The starting design was a 65-residue minibinder directed at an HNH endonuclease signature motif containing protein from Corynebacterium variabile. The target sequence may represent a single domain of that protein.

Target: SVADLVRCLPDWETVLGDESEAYRFPTMQRAAMEGRDGHCRFPGCDIPADRCEHDHIVNSWHTSPDSDGPTSVANGMCLCRLHHALKTAGLWSAETVDAGVTVIWTGPAGVIAVTEADGPLSPARAGPDI

Starting design: RQRIRVYAKLKNYEFYGEYDKDDDGNEYIAVRPLNDDDDDDGRKYFLIFVLLLRLFFGFKVKPVQ

In silico complex, binder last:
């Protein structure tokens, strides 16, 4: 599986930290995000990560001149088309303090929601439900 | 099993919610006020908080004590 392939990489921490000069996420970064996230990162969404778009948590200067979010796994996340559009429109904003493992969402009326990545490669993955 | 935590401050009232699952596996957000006060305005804003969560996330929302 993609998750198994990524685990076999000798420089997993390097993949997580690498920054690309391009706007588009390279294939290895996309695979790492998908393995970490498992599904769309919006709270309550379960669209599988391999059907999601790959979004900059802090916007890239390519799309927002006042932002300089890097193209990296740490600043990337999987979002389905709908929730990606809500973030792009500014209705919901997202931030992370731990390289995409935890995403803090702020929405209308000041509602704050926090989710942790629960894909098979997530450092915060909950144990099996026994 | 923790997946989602939610928070809002509506006026001077703070509210918290956390993912939970019942015995049948149905997912919901368990919500409660963080303030100790139980006045009319607090109850009103609690209902608003519940409605906002249903609107935004689509999960069932259950109050807890």
């Amino acid at each position: 599986s993609v998750a198994d392939l990524v685990r076999c990489l000798p420089d997993w921490e390097t993949v997580l930290g690498d920054e690309s000069e391009a706007y588009r996420f390279p294939t290895m970064q996309r695979a790492a995000m998908e393995g970490r996230d498992g599904h769309c990162r919006f709270p309550g969404c379960d669209i599988p990560a391999d059907r999601c778009e790959h979004d900059h948590i802090v916007n890239s200067w390519h799309t927002s001149p006042d932002s300089d979010g890097p193209t990296s796994v740490a600043n990337g996340m999987c979002l389905c088309r709908l929730h990606h559009a809500l973030k792009t429109a500014g209705l919901w904003s997202a931030e992370t303090v731990d390289a995409g493992v935890t995403v803090i969402w702020t929405g209308p009326a000041g509602v704050i929601a926090v989710t942790e990545a629960d894909g098979p490669l997530s450092p915060a993955r909950a144990g099996p439900d026994i | 099993r923790q997946r989602i935590r939610v928070y809002a401050k509506l006026k001077n009232y703070e509210f918290y919610g956390e993912y939970d699952k019942d015995d049948d596996g149905n997912e919901y957000i368990a919500v409660r006020p963080l303030n100790d006060d139980d006045d009319d305005d607090g109850r009103k804003y609690f209902l608003i908080f519940v409605l906002l969560l249903r609107l935004f996330f689509g999960f069932k929302v259950k109050p807890v004590q």

All structures and outcomes here were computed, so every statement about binding is a prediction with no measurement behind it.

The binder's first strand lay alongside a strand of the target, with binder Arg5 and Tyr7 forming backbone hydrogen bonds to target Val114 and Ile112, respectively. Along this binder strand, Ile4 touched target Pro43, Val6 met Ala113, Tyr7 rested against Ile112 and Ala8 against Val111.

The binder's helix covered the neighboring, largely nonpolar surface. Leu52 contacted target Val111, Phe56 lay against Trp92, Pro108 and Val111, and Phe57 sat among Phe42, Pro43, Trp92, Val111 and Ala113. Just past the helix, binder Phe59 touched target Gly44. A script chose the changes, and each variant was built from and compared with the best design up to that point, called the incumbent.

The E14S variant was strongly disfavored by the calculation. Binder Glu14, on the second strand, had no steady contact with the target, yet with serine there the binder could no longer be placed reliably. The contacts do not explain this, although an effect on the binder's own fold is possible.

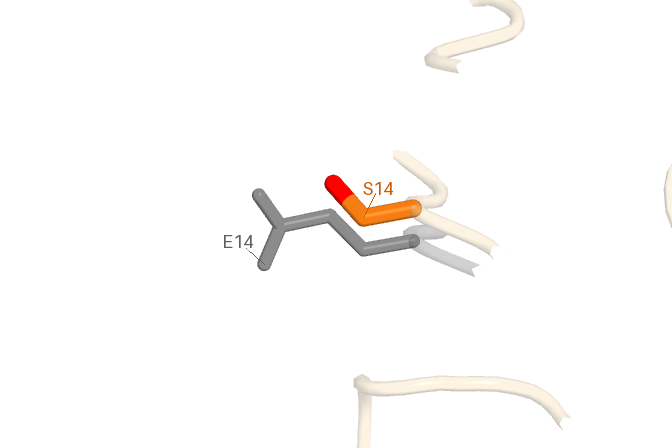
Binder change E14S, with no target residue near enough to draw; in the close-ups, the old side chain is gray, the new one orange and target residues blue. Only one of the repeated predictions is pictured each time, with dashes for its possible hydrogen bonds; the text counts only contacts that most of the models share.

F57Q made the design much less likely to bind, by the model. The helix residue Phe57 had occupied a hydrophobic patch running from target Phe42 and Pro43 to Trp92, Val111 and Ala113, and the glutamine variant had no dependable binding position. A polar amide probably made a poor substitute for the ring, covering less nonpolar surface and finding few hydrogen-bond partners there.

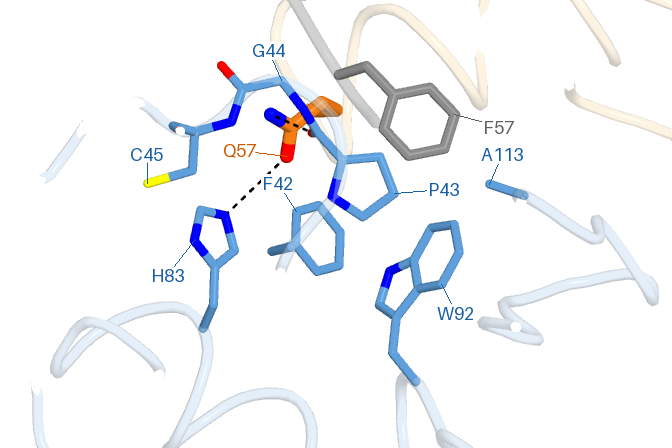
F57Q with nearby target residues, including Phe42, Pro43, Trp92 and Ala113.

With I4M, predicted binding was essentially unchanged. Methionine on the binder's first strand preserved the contact of Ile4 with target Pro43 and also reached Thr115. The position appeared to accept either hydrophobic side chain, but the added contact brought no evident advantage, and the incumbent kept its isoleucine.

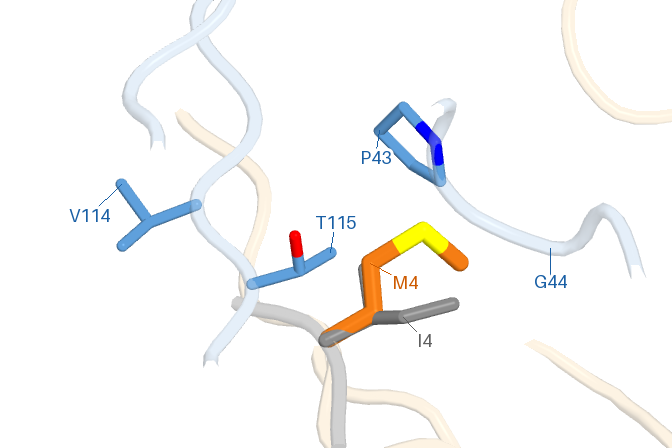
I4M beside target Pro43, Gly44, Val114 and Thr115.

Together, R3Q, V6A and F59G were expected to reduce affinity sharply. In the incumbent, binder Arg3 had only grazed target Val114, Thr115 and Glu116, while Val6 contacted Ala113 and Phe59 contacted Gly44. The variant's placement was too uncertain to assign contacts. Trimming two hydrophobic side chains plausibly thinned the interface, but no single change could be blamed.

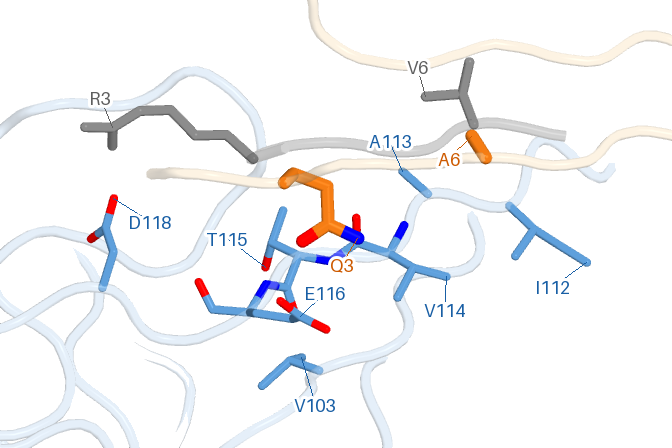
R3Q and V6A, laid onto the earlier design's pose, near target residues including Ala113, Val114, Thr115 and Glu116.

R5E was computed to be highly unfavorable. Binder Arg5 had paired with target Val114 through its backbone, a bond that glutamate could in principle also make, but the model found no reliable arrangement for the variant. Target Glu116 lay nearby, so reversing the charge may have introduced repulsion beside the paired strands.

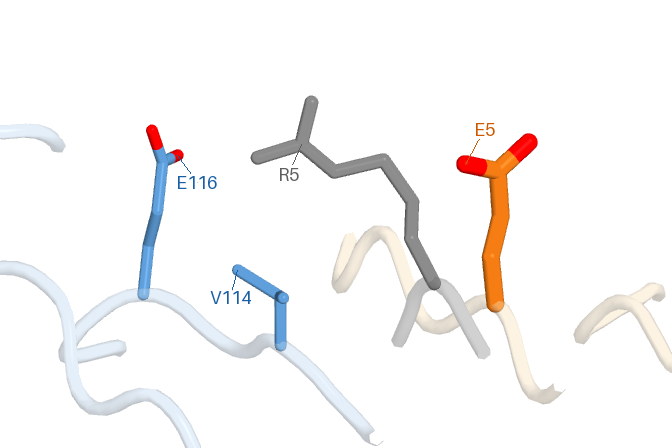
R5E near target Val114 and Glu116.

The helix change L52M was expected to hurt binding. Methionine retained the contact that binder Leu52 had made with target Val111 and extended to Ala109, so the contacts alone did not account for the decline. Branched leucine may have fitted this spot better than a longer, more flexible chain.

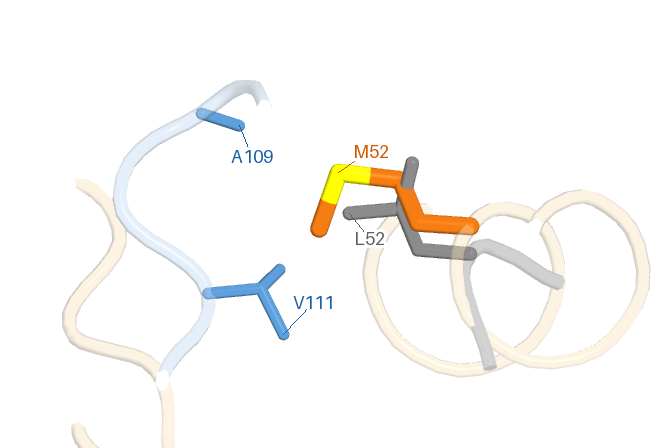
L52M next to target Ala109 and Val111.

At the same position, L52N was also disfavored by the calculation. Where leucine had rested against target Val111, asparagine left the binder without a well-defined place on the target. The two side chains are similar in shape, which suggested that the nonpolar character of leucine mattered against the valine.

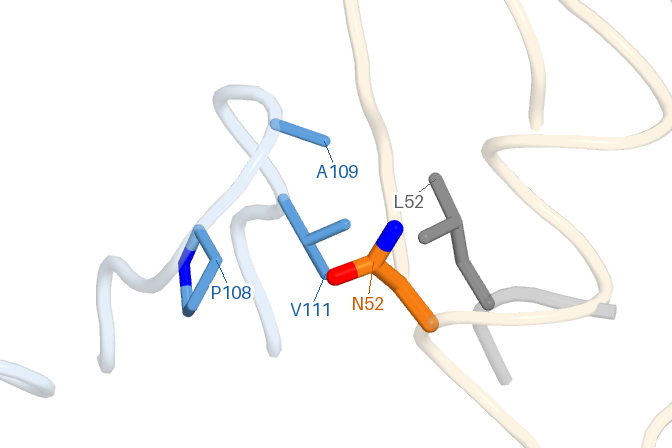
L52N with target Pro108, Ala109 and Val111.

A variant combining R5W, Y7I and L52Y was far less likely to bind, by the model. It altered both binder residues whose backbones had bonded to the target strand, Arg5 at Val114 and Tyr7 at Ile112, and it put a bulky ring where Leu52 had met Val111. No trustworthy complex emerged. Disturbed strand pairing and crowding at the helix were both possible, and this variant could not distinguish them.

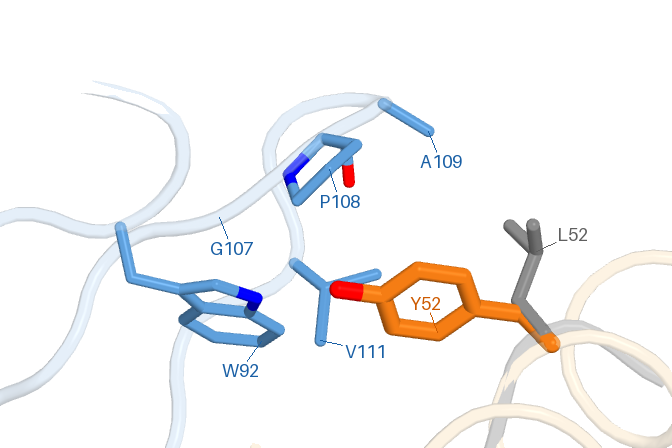
L52Y, laid onto the earlier design's pose, with target residues including Trp92, Pro108, Ala109 and Val111.

Y7L alone was expected to cause a large loss of affinity. Binder Tyr7 had both lain against target Ile112 and hydrogen-bonded to its backbone, whereas the leucine variant did not dock convincingly. Hydrophobicity was apparently not enough here. The broad ring may have covered Ile112 better, and tyrosine also tends to suit strands better than leucine does.

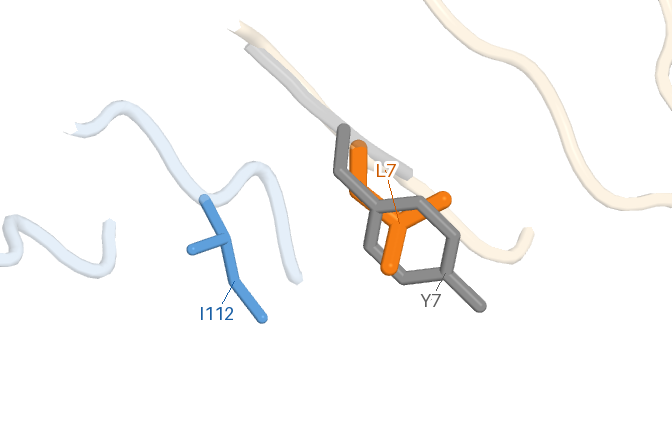
Y7L beside target Ile112.

The calculation weighed heavily against the combination of K21R, L52F and F56Y. Binder Lys21, on the second strand, had made no lasting target contact, but Leu52 and Phe56 had both met target Val111, with Phe56 also touching Trp92 and Pro108. The variant's position could not be established. A larger residue at 52 or a hydroxyl at 56 might have upset this nonpolar cluster, although neither was tested alone.

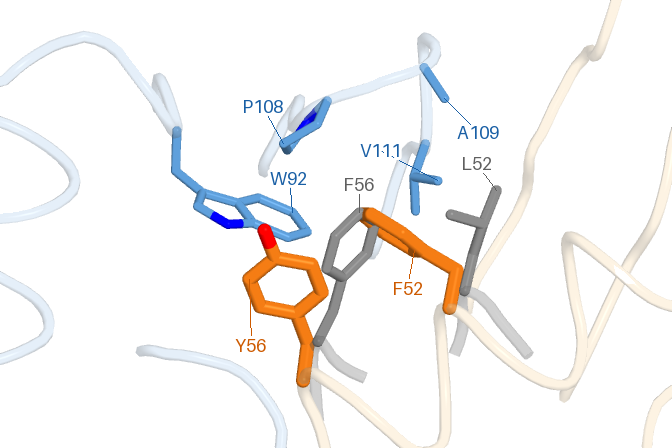
F56Y and L52F near target Trp92, Pro108, Ala109 and Val111.

R5N was expected to hurt binding severely. The backbone bond from binder position 5 to target Val114 could no longer be assigned, because the complex as a whole became uncertain. Since asparagine is neutral, repulsion could not be the whole explanation at this position. Loss of the positive charge near target Glu116 would fit both this result and R5E, and asparagine is also a poor strand former.

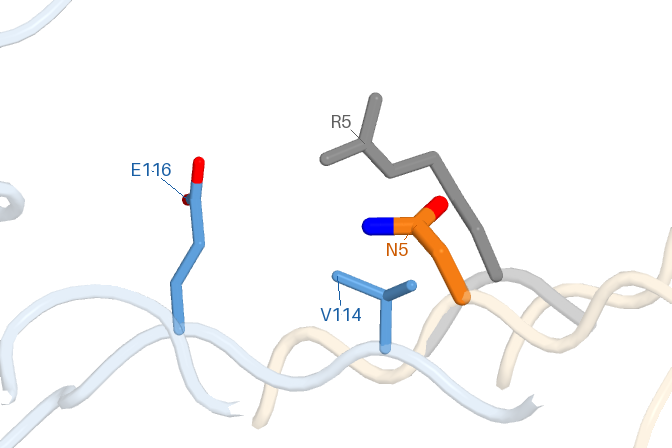
R5N near target Val114 and Glu116.

For L52K, the computed effect was very unfavorable. The change placed a charged side chain on the binder helix where leucine had contacted target Val111, and no stable docking was predicted. Partly burying a charge against nonpolar surface is costly, which may be why lysine fared worse than methionine or asparagine.

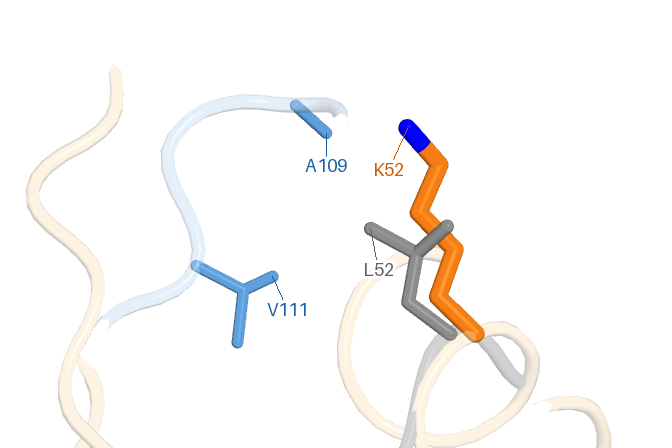
L52K, laid onto the earlier design's pose, beside target Ala109 and Val111.

The variant carrying V6I, L10K and F56L was markedly disfavored by the calculation. On the binder's first strand, Val6 had contacted target Ala113 and Leu10 had just brushed Ala109, while Phe56 on the helix had spanned Trp92, Pro108 and Val111. The model could not settle on a placement for the variant. Losing the ring at 56 was a plausible cause, but its effect was inseparable from those of the strand changes.

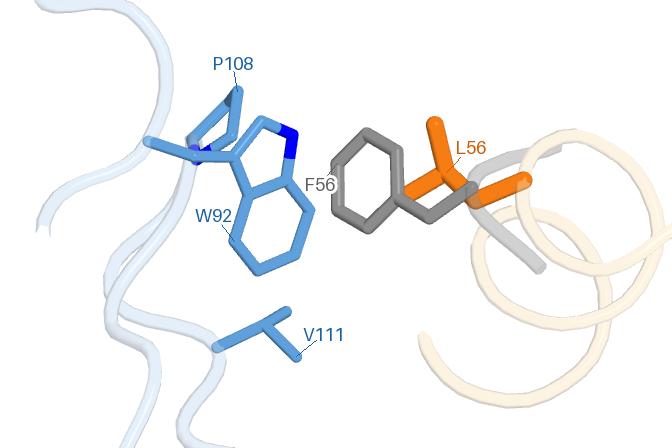
F56L, laid onto the earlier design's pose, with target Trp92, Pro108 and Val111.

Introducing R1Q, L52M and F59S made binding much less likely, by the model. Binder Arg1 had been in marginal contact with target Asp129, Leu52 had met Val111 and Phe59 had lain on Gly44. The variant lacked a credible binding position. L52M alone had been less damaging and had stayed docked, so the loss of Phe59, Arg1 or both probably added to the harm.

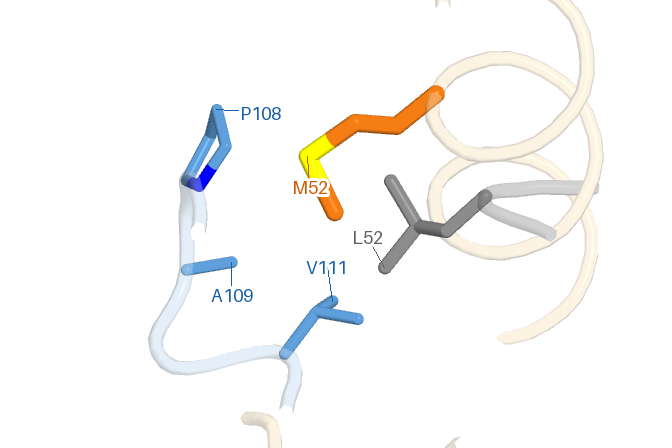
L52M near target Pro108, Ala109 and Val111.

A8W was expected to enhance affinity. Like the alanine it replaced on the binder's first strand, tryptophan contacted target Val111, and it also formed a hydrogen bond to the backbone of Ala109. The neighboring binder Tyr7 gained a contact with target Val114. The indole probably suited this site because it offers both a broad nonpolar face and a hydrogen-bond donor. This variant became the incumbent.

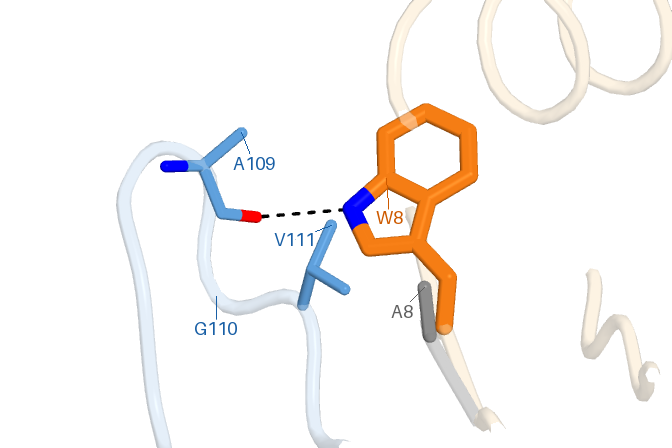
A8W alongside target Ala109, Gly110 and Val111.

Against that incumbent, I4V, R5F and D41G together were computed to be strongly unfavorable. The shorter binder Val4 only skimmed target Pro43 and its surroundings, and Tyr7 lost its contact with Val114, although Phe5 kept the backbone bond to that residue. Binder position 41, in the helix, had no steady target contact before or after. Looser packing, removal of Arg5 and a helix-weakening glycine could each have contributed.

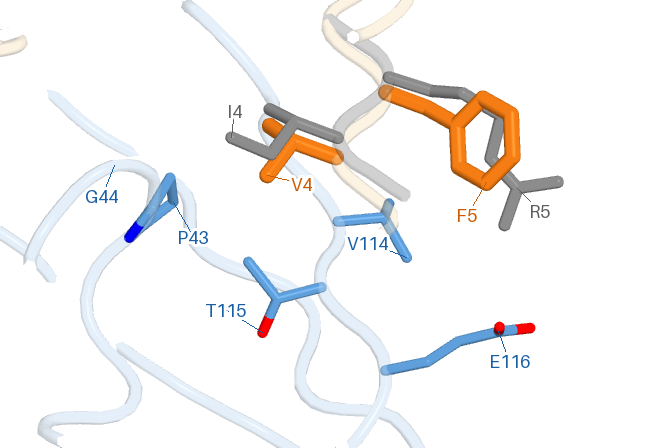
I4V and R5F with target Pro43, Gly44, Val114, Thr115 and Glu116.

V6F was favored by the calculation. Binder Phe6 contacted target Ala113, just as valine had, so the gain did not come from a new partner. The small alanine may have left room that the ring filled more completely, and phenylalanine is well suited to a strand. The change was carried forward with Trp8 in the new incumbent.

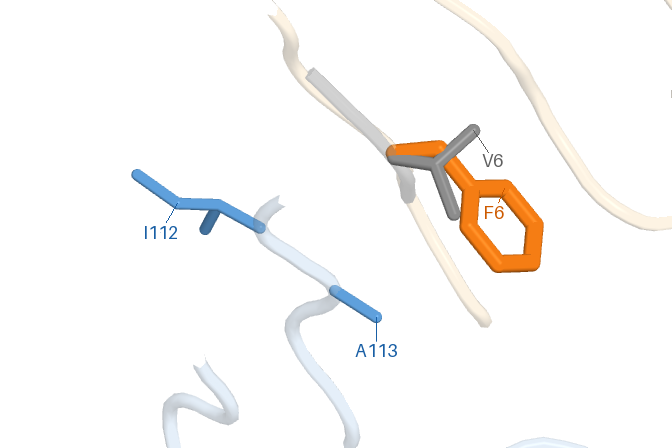
V6F next to target Ile112 and Ala113.

On this background, R5D was expected to reduce affinity greatly. Binder Arg5 had maintained its backbone pairing with target Val114, whereas the aspartate variant could not be positioned with any certainty. Aspartate combines a negative charge, presumably unwelcome near target Glu116, with a weak tendency to form strands. The result agreed with those for glutamate and asparagine.

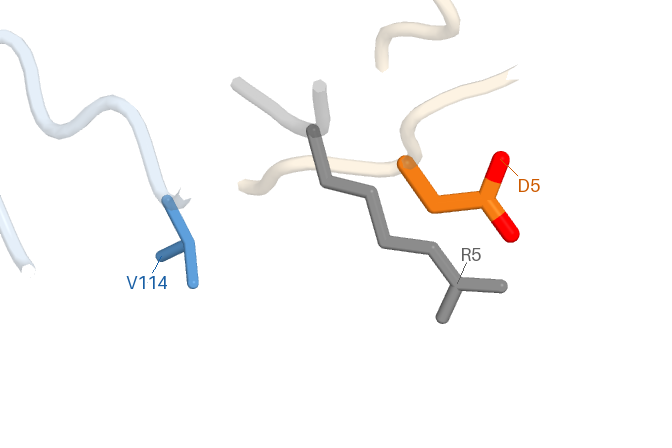
R5D, laid onto the earlier design's pose, beside target Val114.

The set of K11G, V31A and K44Y was expected to help binding. These binder positions, in a loop, the third strand and the helix, respectively, had no steady target contact in either design. Elsewhere, relative to the incumbent, binder Phe57 gained a contact with target Ala113 and Leu52 lost one with Ala109. The benefit may have come indirectly through the binder's fold, but the contacts did not establish a cause or single out one change. All three were retained.

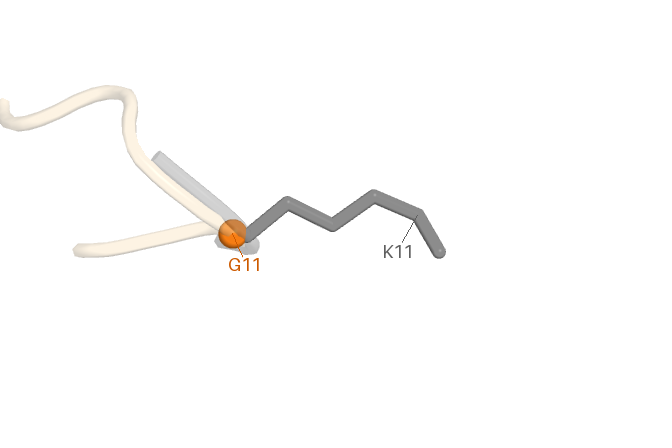
K11G, with no target residue close enough to be drawn.

The best design overall therefore carried V6F, A8W, K11G, V31A and K44Y. By the model, it was far more likely to bind than the starting design, and its interface was predicted with confidence.

Final design: RQRIRFYWKLGNYEFYGEYDKDDDGNEYIAARPLNDDDDDDGRYYFLIFVLLLRLFFGFKVKPVQ

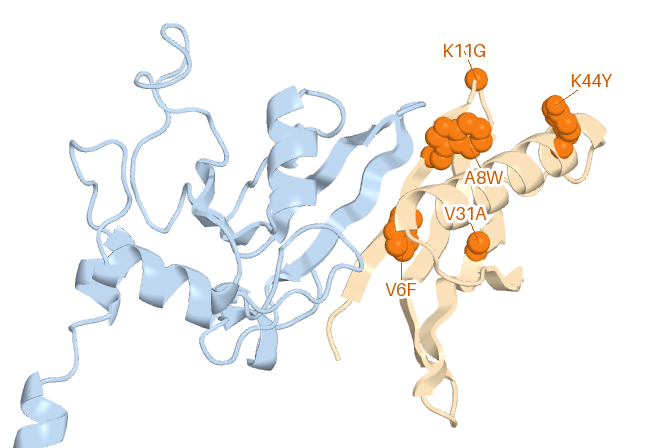
The whole final complex, with the target pale blue, the binder pale orange and side chains that differ from the start shown as orange spheres.

For this target, the predictions favored a binder strand paired through positions 5 and 7 with the backbone of target Val114 and Ile112. The preferred side chains were phenylalanine at 6 over Ala113, tyrosine at 7 against Ile112 and Val114, and tryptophan at 8, which covered Val111 and bonded to the Ala109 backbone. Position 5 did best with arginine, even though its steady contact was through the backbone. Isoleucine and methionine served about equally at 4, against target Pro43.

From the helix and the loop after it, the predictions favored nonpolar cover: binder Leu52 on target Val111, Phe56 on Trp92, Pro108 and Val111, Phe57 on Phe42, Pro43, Trp92 and Ala113, and Phe59 on Gly44. The case for Phe56 and Phe59 was less direct, since they were changed only in combinations. The calculations argued against glutamate, aspartate or asparagine at 5, leucine at 7, methionine, asparagine or lysine at 52, and glutamine at 57. They also gave reason for care away from the interface, where serine in place of binder Glu14 was enough to undo the predicted complex.